# Reading the interface between a minibinder and BglG

The target, the transcription antiterminator BglG from Paenibacillus: MSESNPFMIQRVISNNAVLVSLENSNKEIVLMGKGLGFGAKTGMTLLPSDPRIEKKFRIDGEESRNQFKALAEQVDPKVLDVSQEIISLITTEFNSELNEQIFIALPSHIQFALYRLENQIDIANPFIYEIQALHSKEFALAQKAADLIEKKFNIDIPETEVGFLAMHIQSAVCHISVGNIVKWTHVIQDAVALIEEERGFKIPRSSLDYIRLITHLRFAIERLTDGQKSPNPFVSQLRDLKEEYALGLKIGKLLEERLGVSVSDDEIGYVVMHLYRLFQHYGKKG

The starting design, a minibinder of 66 residues: MKDYLLARKGDFEVLLDSNFKVNLTKDGKVIASIDVEEYFNGTFDESTPKPIREFYEKIRRDYGQR

Predicted starting complex, target first:
């Protein structure tokens, strides 16, 4: 039975979160739990058995720890508090280990968003439909996060900003940087634009055809970046769909060039299958 | 390829381009640029181009005073 080395509080992050270290250790841990930071001060100790401790997060990497410490000195304490409440929500909902970047990126993003809203900067989110369609669980949690922010700061959070919060939630859960999520979504929209330009039609963004297309492209990107194989027994037959196949090759090249991945004939075949269905609904140019 | 609008105020626009750069423009002219990763991580510091920092940094102190 470990009576265990006590944690020493290095910084109180919020009423519900403290940064601690183990005795004689360079390792720092964020402890989260209701009331854990209330009345706490730097230099106080906590027992590992403290019943208020609900979650422990090790911030791995020296650079990330230094960035978090600097952030905590410069960011509004109310932003830090609401950020930890949101992180606790994410942890509870997904019951998984989060990407540690959330401890840096989320408070920075929230403070940034509050500045934009206070100064009447018009916020656009060109990816909102993709986020809602592809990441509905993250989007629903982002709405709860927005509610927490609205209560804390007495401000309205527009749906465009809920979409950006959802990207941060997705980043934390899937261990993919927000920048890469934005890059993937940008490339998906460019692939859609290529289809629309080549065929001379517009796909309504709220349509089932759009949702099916972007869902397929997103899964294709995931398979390609994970190195997953995706055998397609019909690929030789799909080459006979001349127009669809030619466009599928262009989309494959777009994915290769923009994402630094390799696209197999099998994966091009799946793209062609989706293009075939899409063209049946909308037809050819002219 | 198209630039995507992320934010706008007056003559200033914040645009994501096809090279994954986030560009601050004034009257359509790019006056500063930042990588999309740095923009969304929100880690603006002295290495961040000054026009971007100035466009976004004003409000921190106001919320910290409440």
């Amino acid at each position: 039975m470990s009576e265990s080395n006590p944690f020493m509080i290095q910084r109180v992050i919020s009423n519900n979160a403290v940064l601690v270290s183990l005795e004689n250790s360079n390792k720092e841990i964020v402890l989260m739990g209701k009331g854990l930071g209330f009345g706490a001060k730097t230099g106080m100790t906590l027992l590992p058995s403290d019943p208020r401790i609900e979650k422990k997060f090790r911030i791995d990497g020296e650079e990330s720890r230094n960035q978090f410490k600097a952030l905590a000195e410069q960011v509004d304490p109310k932003v830090l508090d609401v950020s930890q409440e949101i992180i606790s929500l994410i942890t509870t909902e997904f019951n998984s280990e989060l990407n540690e970047q959330i401890f840096i990126a989320l408070p920075s993003h929230i403070q940034f968003a509050l500045y934009r809203l206070e100064n009447q900067i018009d916020i656009a989110n060109p990816f909102i439909y993709e986020i809602q369609a592809l990441h509905s669980k993250e989007f629903a949690l982002a709405q709860k996060a927005a509610d927490l922010i609205e209560k804390k700061f007495n401000i309205d959070i527009p749906e465009t900003e809920v979409g950006f919060l959802a990207m941060h939630i997705q980043s934390a859960v899937c261990h993919i940087s927000v920048g890469n999520i934005v890059k993937w979504t940008h490339v998906i929209q460019d692939a859609v634009a290529l289809i629309e330009e080549e065929r001379g039609f517009k796909i309504p963004r709220s349509s089932l055809d759009y949702i099916r297309l972007i869902t397929h492209l997103r899964f294709a990107i995931e398979r390609l970046t994970d190195g997953q194989k995706s055998p397609n027994p019909f690929v030789s037959q799909l080459r006979d769909l001349k127009e669809e196949y030619a466009l599928g090759l262009k989309i494959g090249k777009l994915l290769e060039e923009r994402l630094g991945v390799s696209v197999s004939d099998d994966e091009i075949g799946y793209v062609v299958m989706h293009l075939y269905r899409l063209f049946q609904h909308y037809g050819k140019k002219g | 390829m198209k630039d995507y609008l992320l934010a706008r105020k007056g003559d200033f626009e914040v645009l994501l381009d096809s090279n994954f750069k986030v560009n601050l423009t004034k009257d359509g002219k790019v006056i500063a640029s930042i990588d999309v990763e740095e923009y969304f991580n929100g880690t603006f510091d002295e290495s961040t181009p000054k026009p971007i920092r100035e466009f976004y940094e004003k409000i921190r102190r106001d919320y910290g005073q409440r």

The site centers on a target loop running from Q120 to F127. The binder's first strand lies along it, with L6 and R8 making backbone hydrogen bonds to target A124 and D122. Target helices surround the loop: binder F40 rests against F164, V178 and V182, binder F20 against K183, H186, V187 and R258, and binder Y56 against F112, Y115 and R116.

All structures and outcomes here are computed predictions, and none comes from an experiment. Each variant is built on the baseline, the best design so far, and compared with it. Residues numbered up to 66 belong to the binder, and all higher numbers belong to the target.

## The first strand and first helix

What happens with K to N at position 2, A to I at position 7 and Y to Q at position 39?

The combination is predicted to be deleterious, so the starting design remains the baseline. Originally, K2 near the chain's start grazes target H186, A7 in the first strand grazes I121 and D122, and Y39 in the first helix lies against F112. The variant cannot be placed reliably, leaving its contacts unknown. Losing an aromatic partner for F112 or crowding the strand could each be responsible.

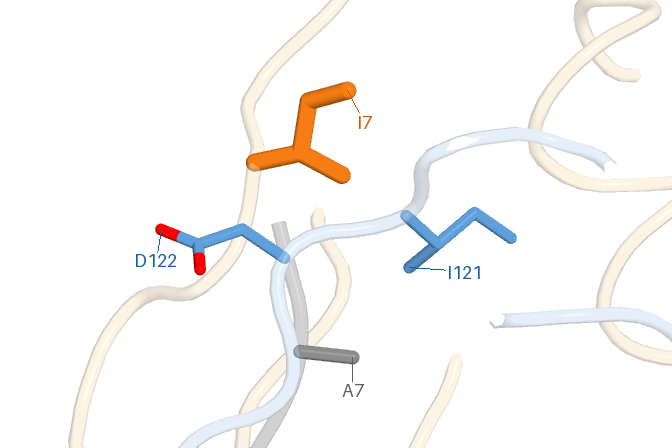
A to I at position 7, overlaid on the baseline pose, with the old side chain gray, the new one orange and target I121 and D122 blue. Here and below, any dashes link polar atoms that lie close in one sampled model; the text counts only contacts that most of the models share.

How does the design respond to R to I at position 8, K to Y at position 9 and F to Y at position 40?

A strongly deleterious effect is predicted, and the changes are dropped. In the baseline, R8 pairs with target D122 through the backbone, K9 hydrogen bonds to the backbone of N119, and F40 covers F164, V178 and V182. No dependable pose emerges for the variant. A tyrosine hydroxyl may be costly to bury in that nonpolar patch, but any of the three changes could contribute.

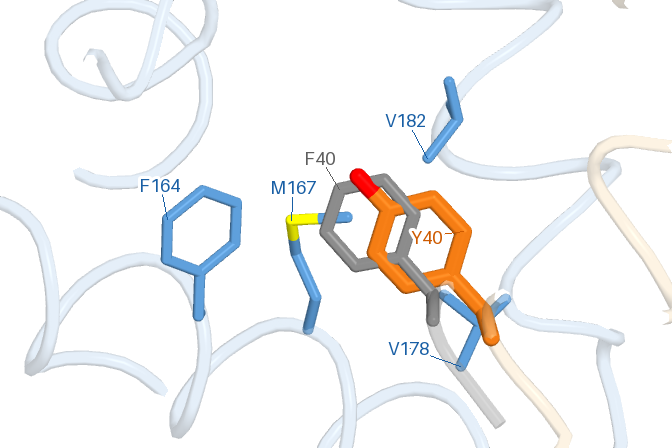
F to Y at position 40, with target F164, M167, V178 and V182.

What does K to Y at position 9 do alone?

It is predicted to be deleterious and is not kept. Tyrosine still leans on target I121 but loses lysine's hydrogen bond to the N119 backbone. A flexible chain ending in an amine probably reaches a backbone carbonyl more easily than a rigid ring does. The penalty is smaller than for the preceding variant, suggesting that position 8, position 40 or both added to that loss.

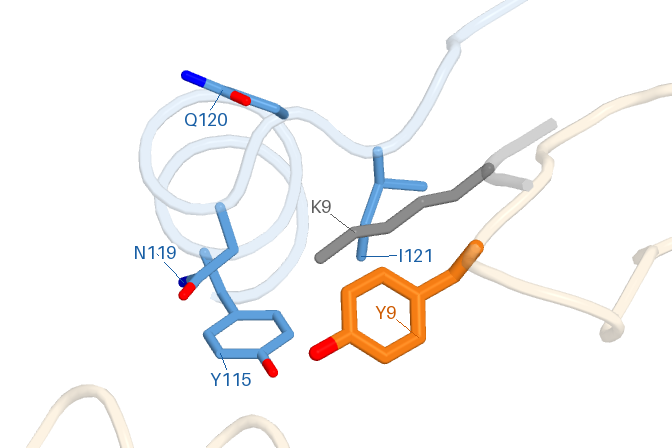
K to Y at position 9, with target Y115, N119, Q120 and I121.

## The first helix and the loop beyond it

What follows from D to S at position 45, in the loop between the binder's helices?

This change is predicted to be beneficial, and S45 enters the baseline. Neither side chain has a lasting contact with the target. Elsewhere, binder E37 gains a hydrogen bond to the backbone of target G179, while Y56 loses its packing against Y115 and R116. These contacts do not clearly explain the gain.

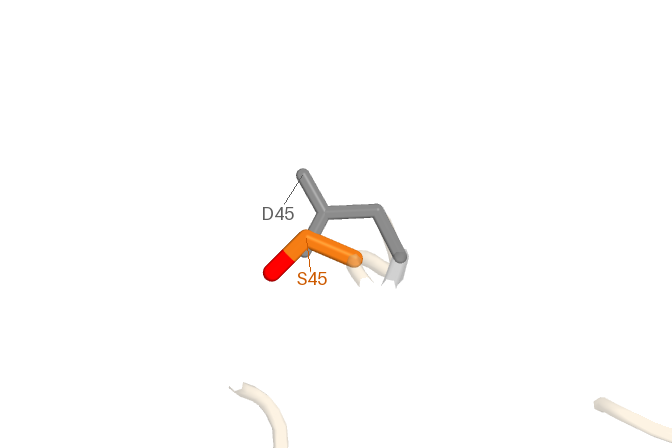
D to S at position 45, with no target residue near enough to draw.

How do A to R at position 7, Y to R at position 39 and E to D at position 54 fare together?

They are predicted to be strongly deleterious, and the baseline stands. Beforehand, A7 sits lightly against the target loop, Y39 meets target F112, and E54 in the second helix has no regular target partner. The variant's placement is too uncertain to read. It shares altered positions 7 and 39 with the first variant, which casts suspicion on them, although aspartate could also weaken the helix.

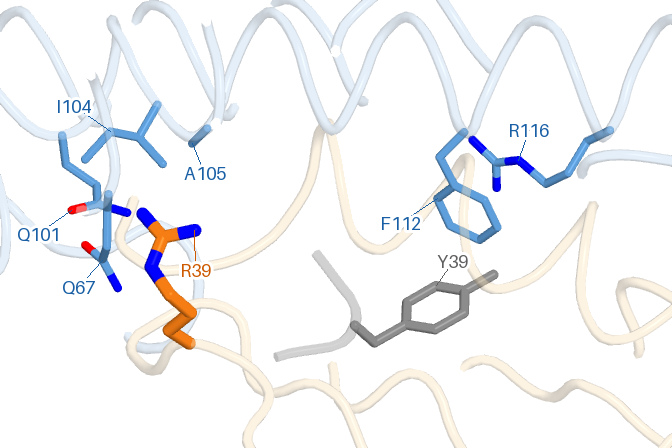
Y to R at position 39, overlaid on the baseline pose, with target residues including I104, A105, F112 and R116.

What is the effect of T to S at position 43, in the loop after the first helix?

The prediction is neutral, so T43 stays. Threonine brushes target I104 and S108, whereas serine brushes only S108, and binder Y56 picks up packing against R116 and I121. The threonine methyl group appears to contribute little.

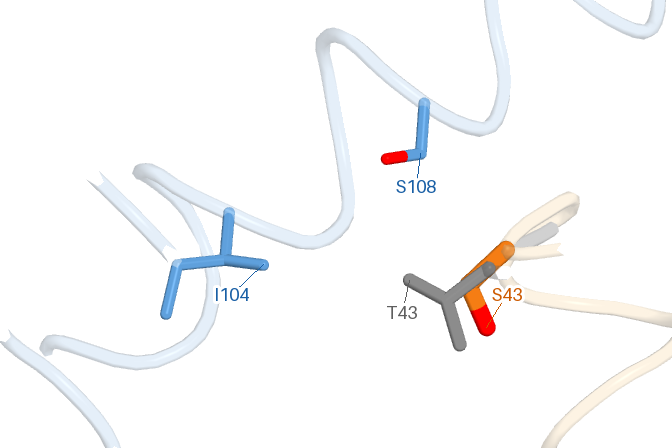
T to S at position 43, with target I104 and S108.

What comes of D to N at position 11 with N to D at position 41?

The pair is predicted to be beneficial, and both changes are carried forward. Loop position 11 has no persistent target contact in either form. In the first helix, N41 rested against target A105, whereas D41 hydrogen bonds to the backbone of V178 and G179. A carboxylate suits such a spot, since backbone NH groups are exposed where a helix begins.

Binder E37 also trades its contacts with target S177 and G179 for a salt bridge to K183, while I52 gains packing against F112 and Y56 against Y115. These rearrangements may underlie the gain, but neither change can be credited alone.

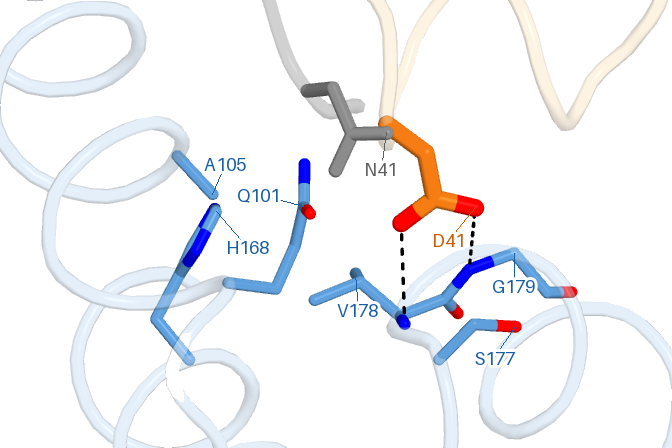
N to D at position 41, with target residues including A105, S177, V178 and G179.

## The faces of the target helices

What happens with R to F at position 8, F to L at position 40 and I to M at position 52?

This variant is predicted to be strongly deleterious and is set aside. F8 preserves the backbone pairing with target D122. L40 still reaches F164, V178 and V182, and its backbone now bonds to H109 and H168, but M52 loses isoleucine's contact with F112. The binder shifts, and D41 loses its bonds to V178 and G179. Leucine may fill the patch less well than phenylalanine, though the other changes could also move the binder.

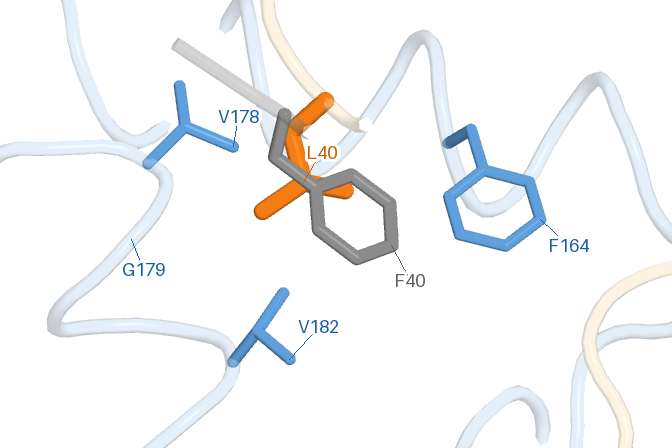
F to L at position 40, with target F164, V178, G179 and V182.

Where do L to V at position 6, F to Y at position 20 and R to H at position 60 lead?

The predicted effect is strongly deleterious, leaving the baseline as it is. The shorter V6 keeps its backbone bond to target A124 but no longer packs against P126. In the third strand, Y20 gains hydrogen bonds to R258 and gives up H186. In the second helix, H60 stays against Y115 but loses arginine's hydrogen bond to it and its contact with N119. The new polar bonds apparently cannot offset losses spread across the interface.

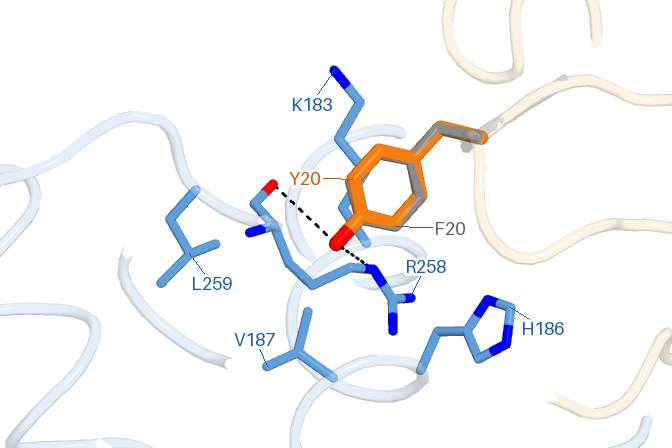
F to Y at position 20, with target K183, H186, V187, R258 and L259.

How does the design take P to L at position 49, P to K at position 51 and Q to K at position 65?

Together they are predicted to be beneficial, and all three join the baseline. L49 packs against target F112, where proline had no stable contact, while positions 51 and 65 remain without target partners. Binder L6 gains contact with F164, and K9 moves its hydrogen bond from the backbone of N119 to that of Q120. Leucine suits an aromatic surface, and removing two prolines may steady the second helix, but these effects are not separated.

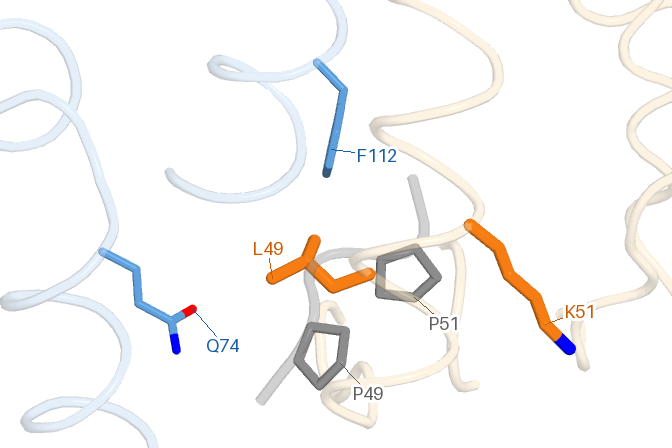
P to L at position 49 and P to K at position 51, with the earlier binder overlaid on the variant's pose beside target Q74 and F112.

## Around target F164 and V178

What results from L to I at position 6, E to Y at position 37 and R to Q at position 60?

The set is predicted to be neutral and is not adopted. I6 retains target A124 and F164 but loses P126. Y37 exchanges the K183 salt bridge for packing against G179 and N180 and a hydrogen bond to N180. Q60 hydrogen bonds to Y115, where arginine packed against it. Gains and losses may cancel, and the salt bridge seems replaceable here.

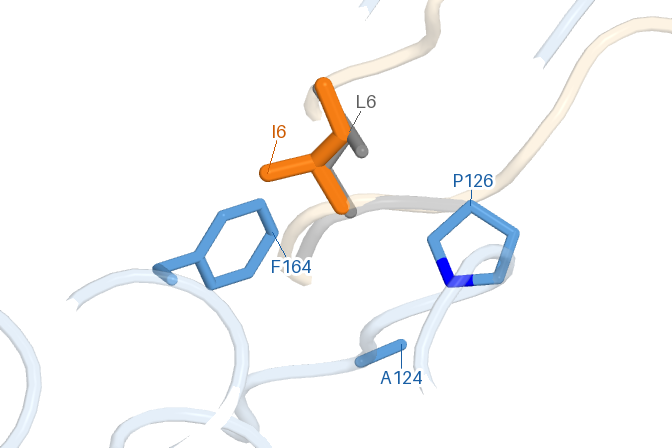
L to I at position 6, with target A124, P126 and F164.

What about D to N at position 41, which restores the starting residue?

This reversal is predicted to be neutral, and the baseline keeps D41. Asparagine now makes the same hydrogen bonds as aspartate to the backbone of target V178 and G179. In this background, an oxygen that accepts hydrogen bonds appears sufficient, with no need for a negative charge.

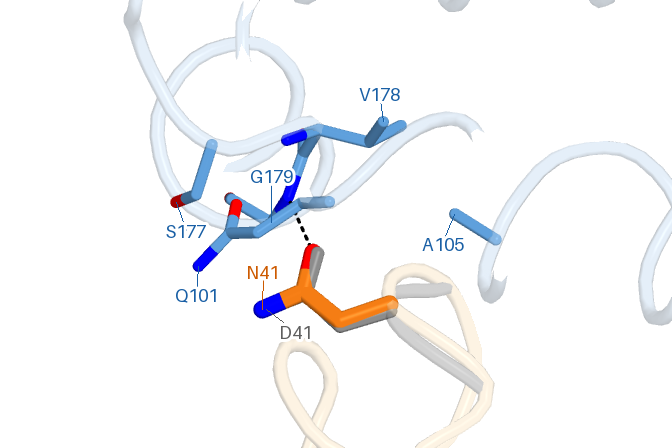
D to N at position 41, with target Q101, A105, S177, V178 and G179.

## The target loop and its flanks

How do L to R at position 5, L to F at position 6 and D to Q at position 17 compare with the baseline?

They come out as neutral in the prediction, and none is retained. R5 only skims the target loop, where leucine packed against A124. F6 keeps the backbone bond to A124 and adds F127 to its partners P126 and F164. In the second strand, a glancing contact with H186 becomes a hydrogen bond from the Q17 backbone. Position 6 seems to have room for a ring, though a gain there could mask a loss at position 5.

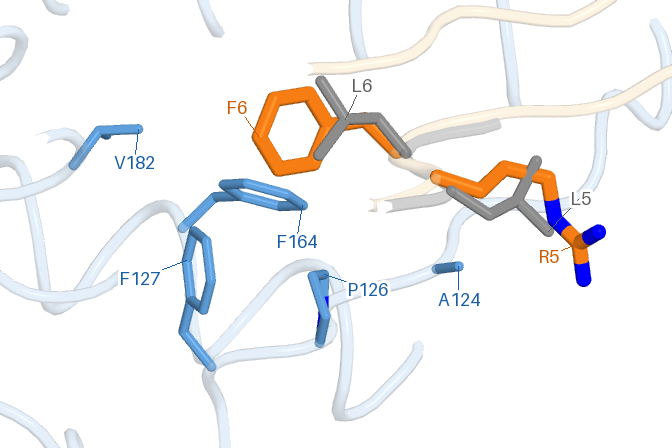
L to F at position 6 and L to R at position 5, with target A124, P126, F127, F164 and V182.

What does A to W at position 7 do?

Tryptophan is predicted to be strongly deleterious, so alanine stays. Alanine lightly touches target R116 and the stretch from I121 to A124, while tryptophan packs against I121 and I123. Some contacts appear along the first helix too, but the strand suffers: binder Y4 loses its hydrogen bond to D190, L5 its packing against A124, and L6 its contact with F164. The bulky ring probably disturbs how the strand sits, which also fits the losses in variants carrying isoleucine or arginine here.

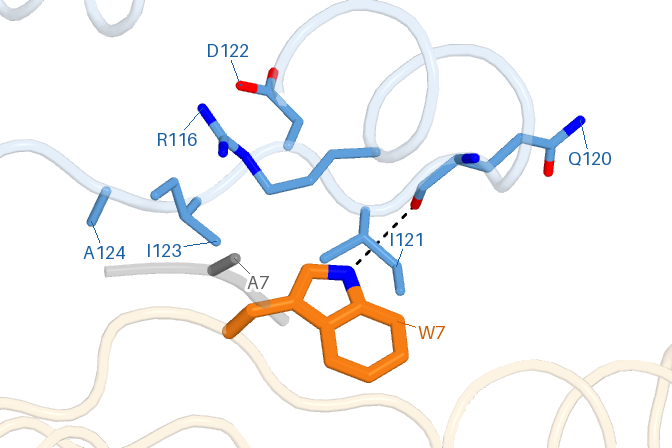
A to W at position 7, with target R116 and Q120 through A124.

What follows from Y to H at position 56, in the second helix?

This single change is predicted to be strongly deleterious and is discarded. Histidine still packs against target F112, Y115 and R116. It lacks tyrosine's contact with I121, its hydrogen bond to R116 and the bond from its backbone to Y115. The longer tyrosine side chain likely bridges the target helix and loop in a way the smaller, more polar ring cannot.

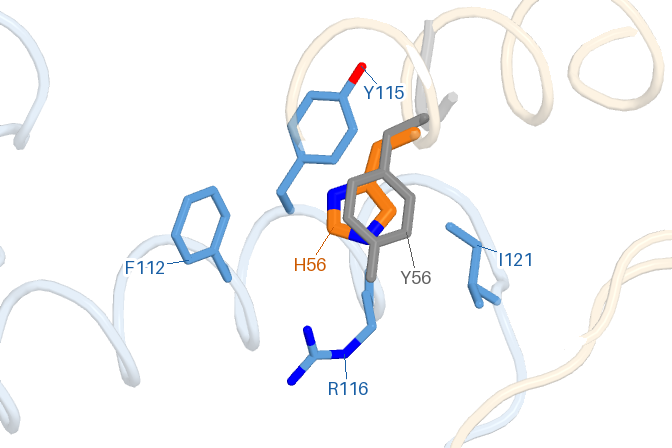
Y to H at position 56, with target F112, Y115, R116 and I121.

What is the effect of K to L at position 9, S to Q at position 18 and F to I at position 40?

A strongly deleterious result is predicted, and the baseline holds. L9 loses lysine's contacts with target Q120 and I121. Loop residue Q18 bonds to R258 through its side chain, where serine used its backbone. I40 gains backbone bonds to H109 and H168 and keeps F164 and V178, but misses V182. Binder Y4, L5 and L6 also lose contacts. Both a loosened strand and poorer filling at position 40 are plausible causes.

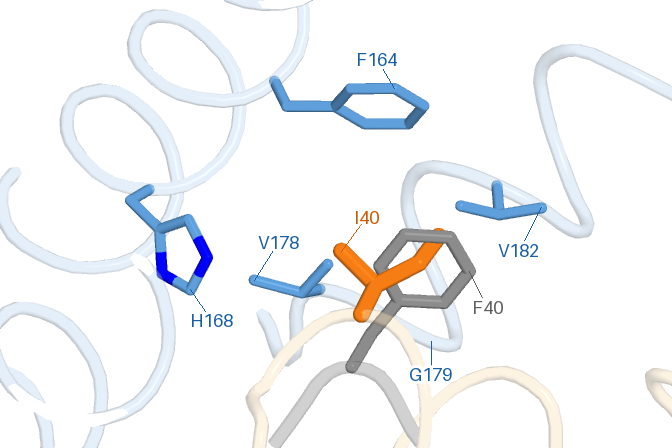
F to I at position 40, with target F164, H168, V178, G179 and V182.

What happens with K to Y at position 9, F to G at position 20 and Y to P at position 56?

These changes are predicted to be strongly deleterious and are not kept. The variant has no trustworthy pose, so only the old contacts offer clues. Glycine removes the ring that lay against target K183, H186, V187 and R258. Proline removes the ring beside F112 and Y115 and may distort the second helix. Tyrosine at position 9 was already unfavorable alone in the starting design.

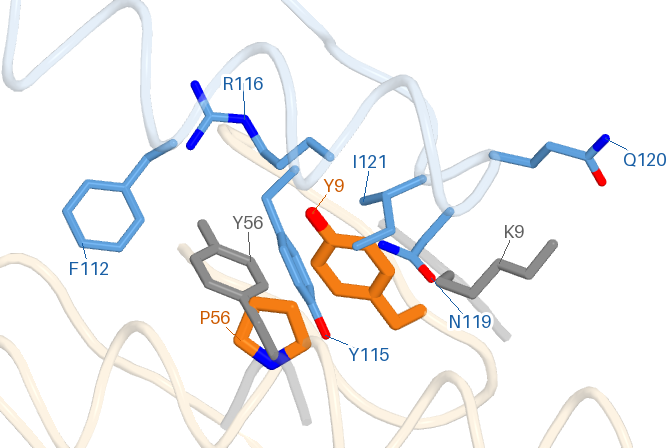
Y to P at position 56 and K to Y at position 9, overlaid on the baseline pose, with target F112, Y115, R116 and N119 through I121.

## The whole interface

The best design overall: MKDYLLARKGNFEVLLDSNFKVNLTKDGKVIASIDVEEYFDGTFSESTLKKIREFYEKIRRDYGKR

It carries D to N at position 11, N to D at position 41, D to S at position 45, P to L at position 49, P to K at position 51 and Q to K at position 65. Together these are predicted to be strongly beneficial relative to the start, and the interface is modelled with confidence.

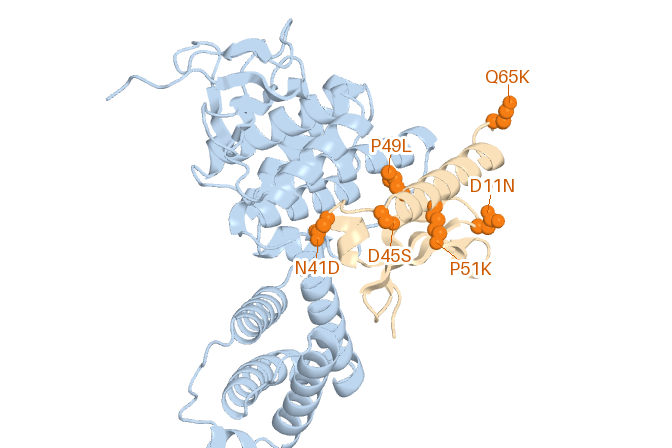
The final complex, with the target pale blue, the binder pale orange and side chains that differ from the start as orange spheres.

Along the target loop, the predictions favor a strand paired with the backbone of D122 and A124. That strand does best with a small residue at position 7 and a lysine at position 9 that can reach the loop's backbone. Position 6 suits a sizeable nonpolar side chain: leucine serves, and isoleucine and phenylalanine appear in neutral combinations.

Against the target helices, the predictions favor F20, F40 and Y56, although only Y56 is tested alone. They also favor nonpolar residues at positions 49 and 52 around target F112, and a hydrogen bond acceptor at position 41 facing V178 and G179. They argue against bulk at position 7, against replacing K9 with tyrosine or leucine, and against shrinking those three aromatic side chains or making them more polar, even where doing so creates new contacts.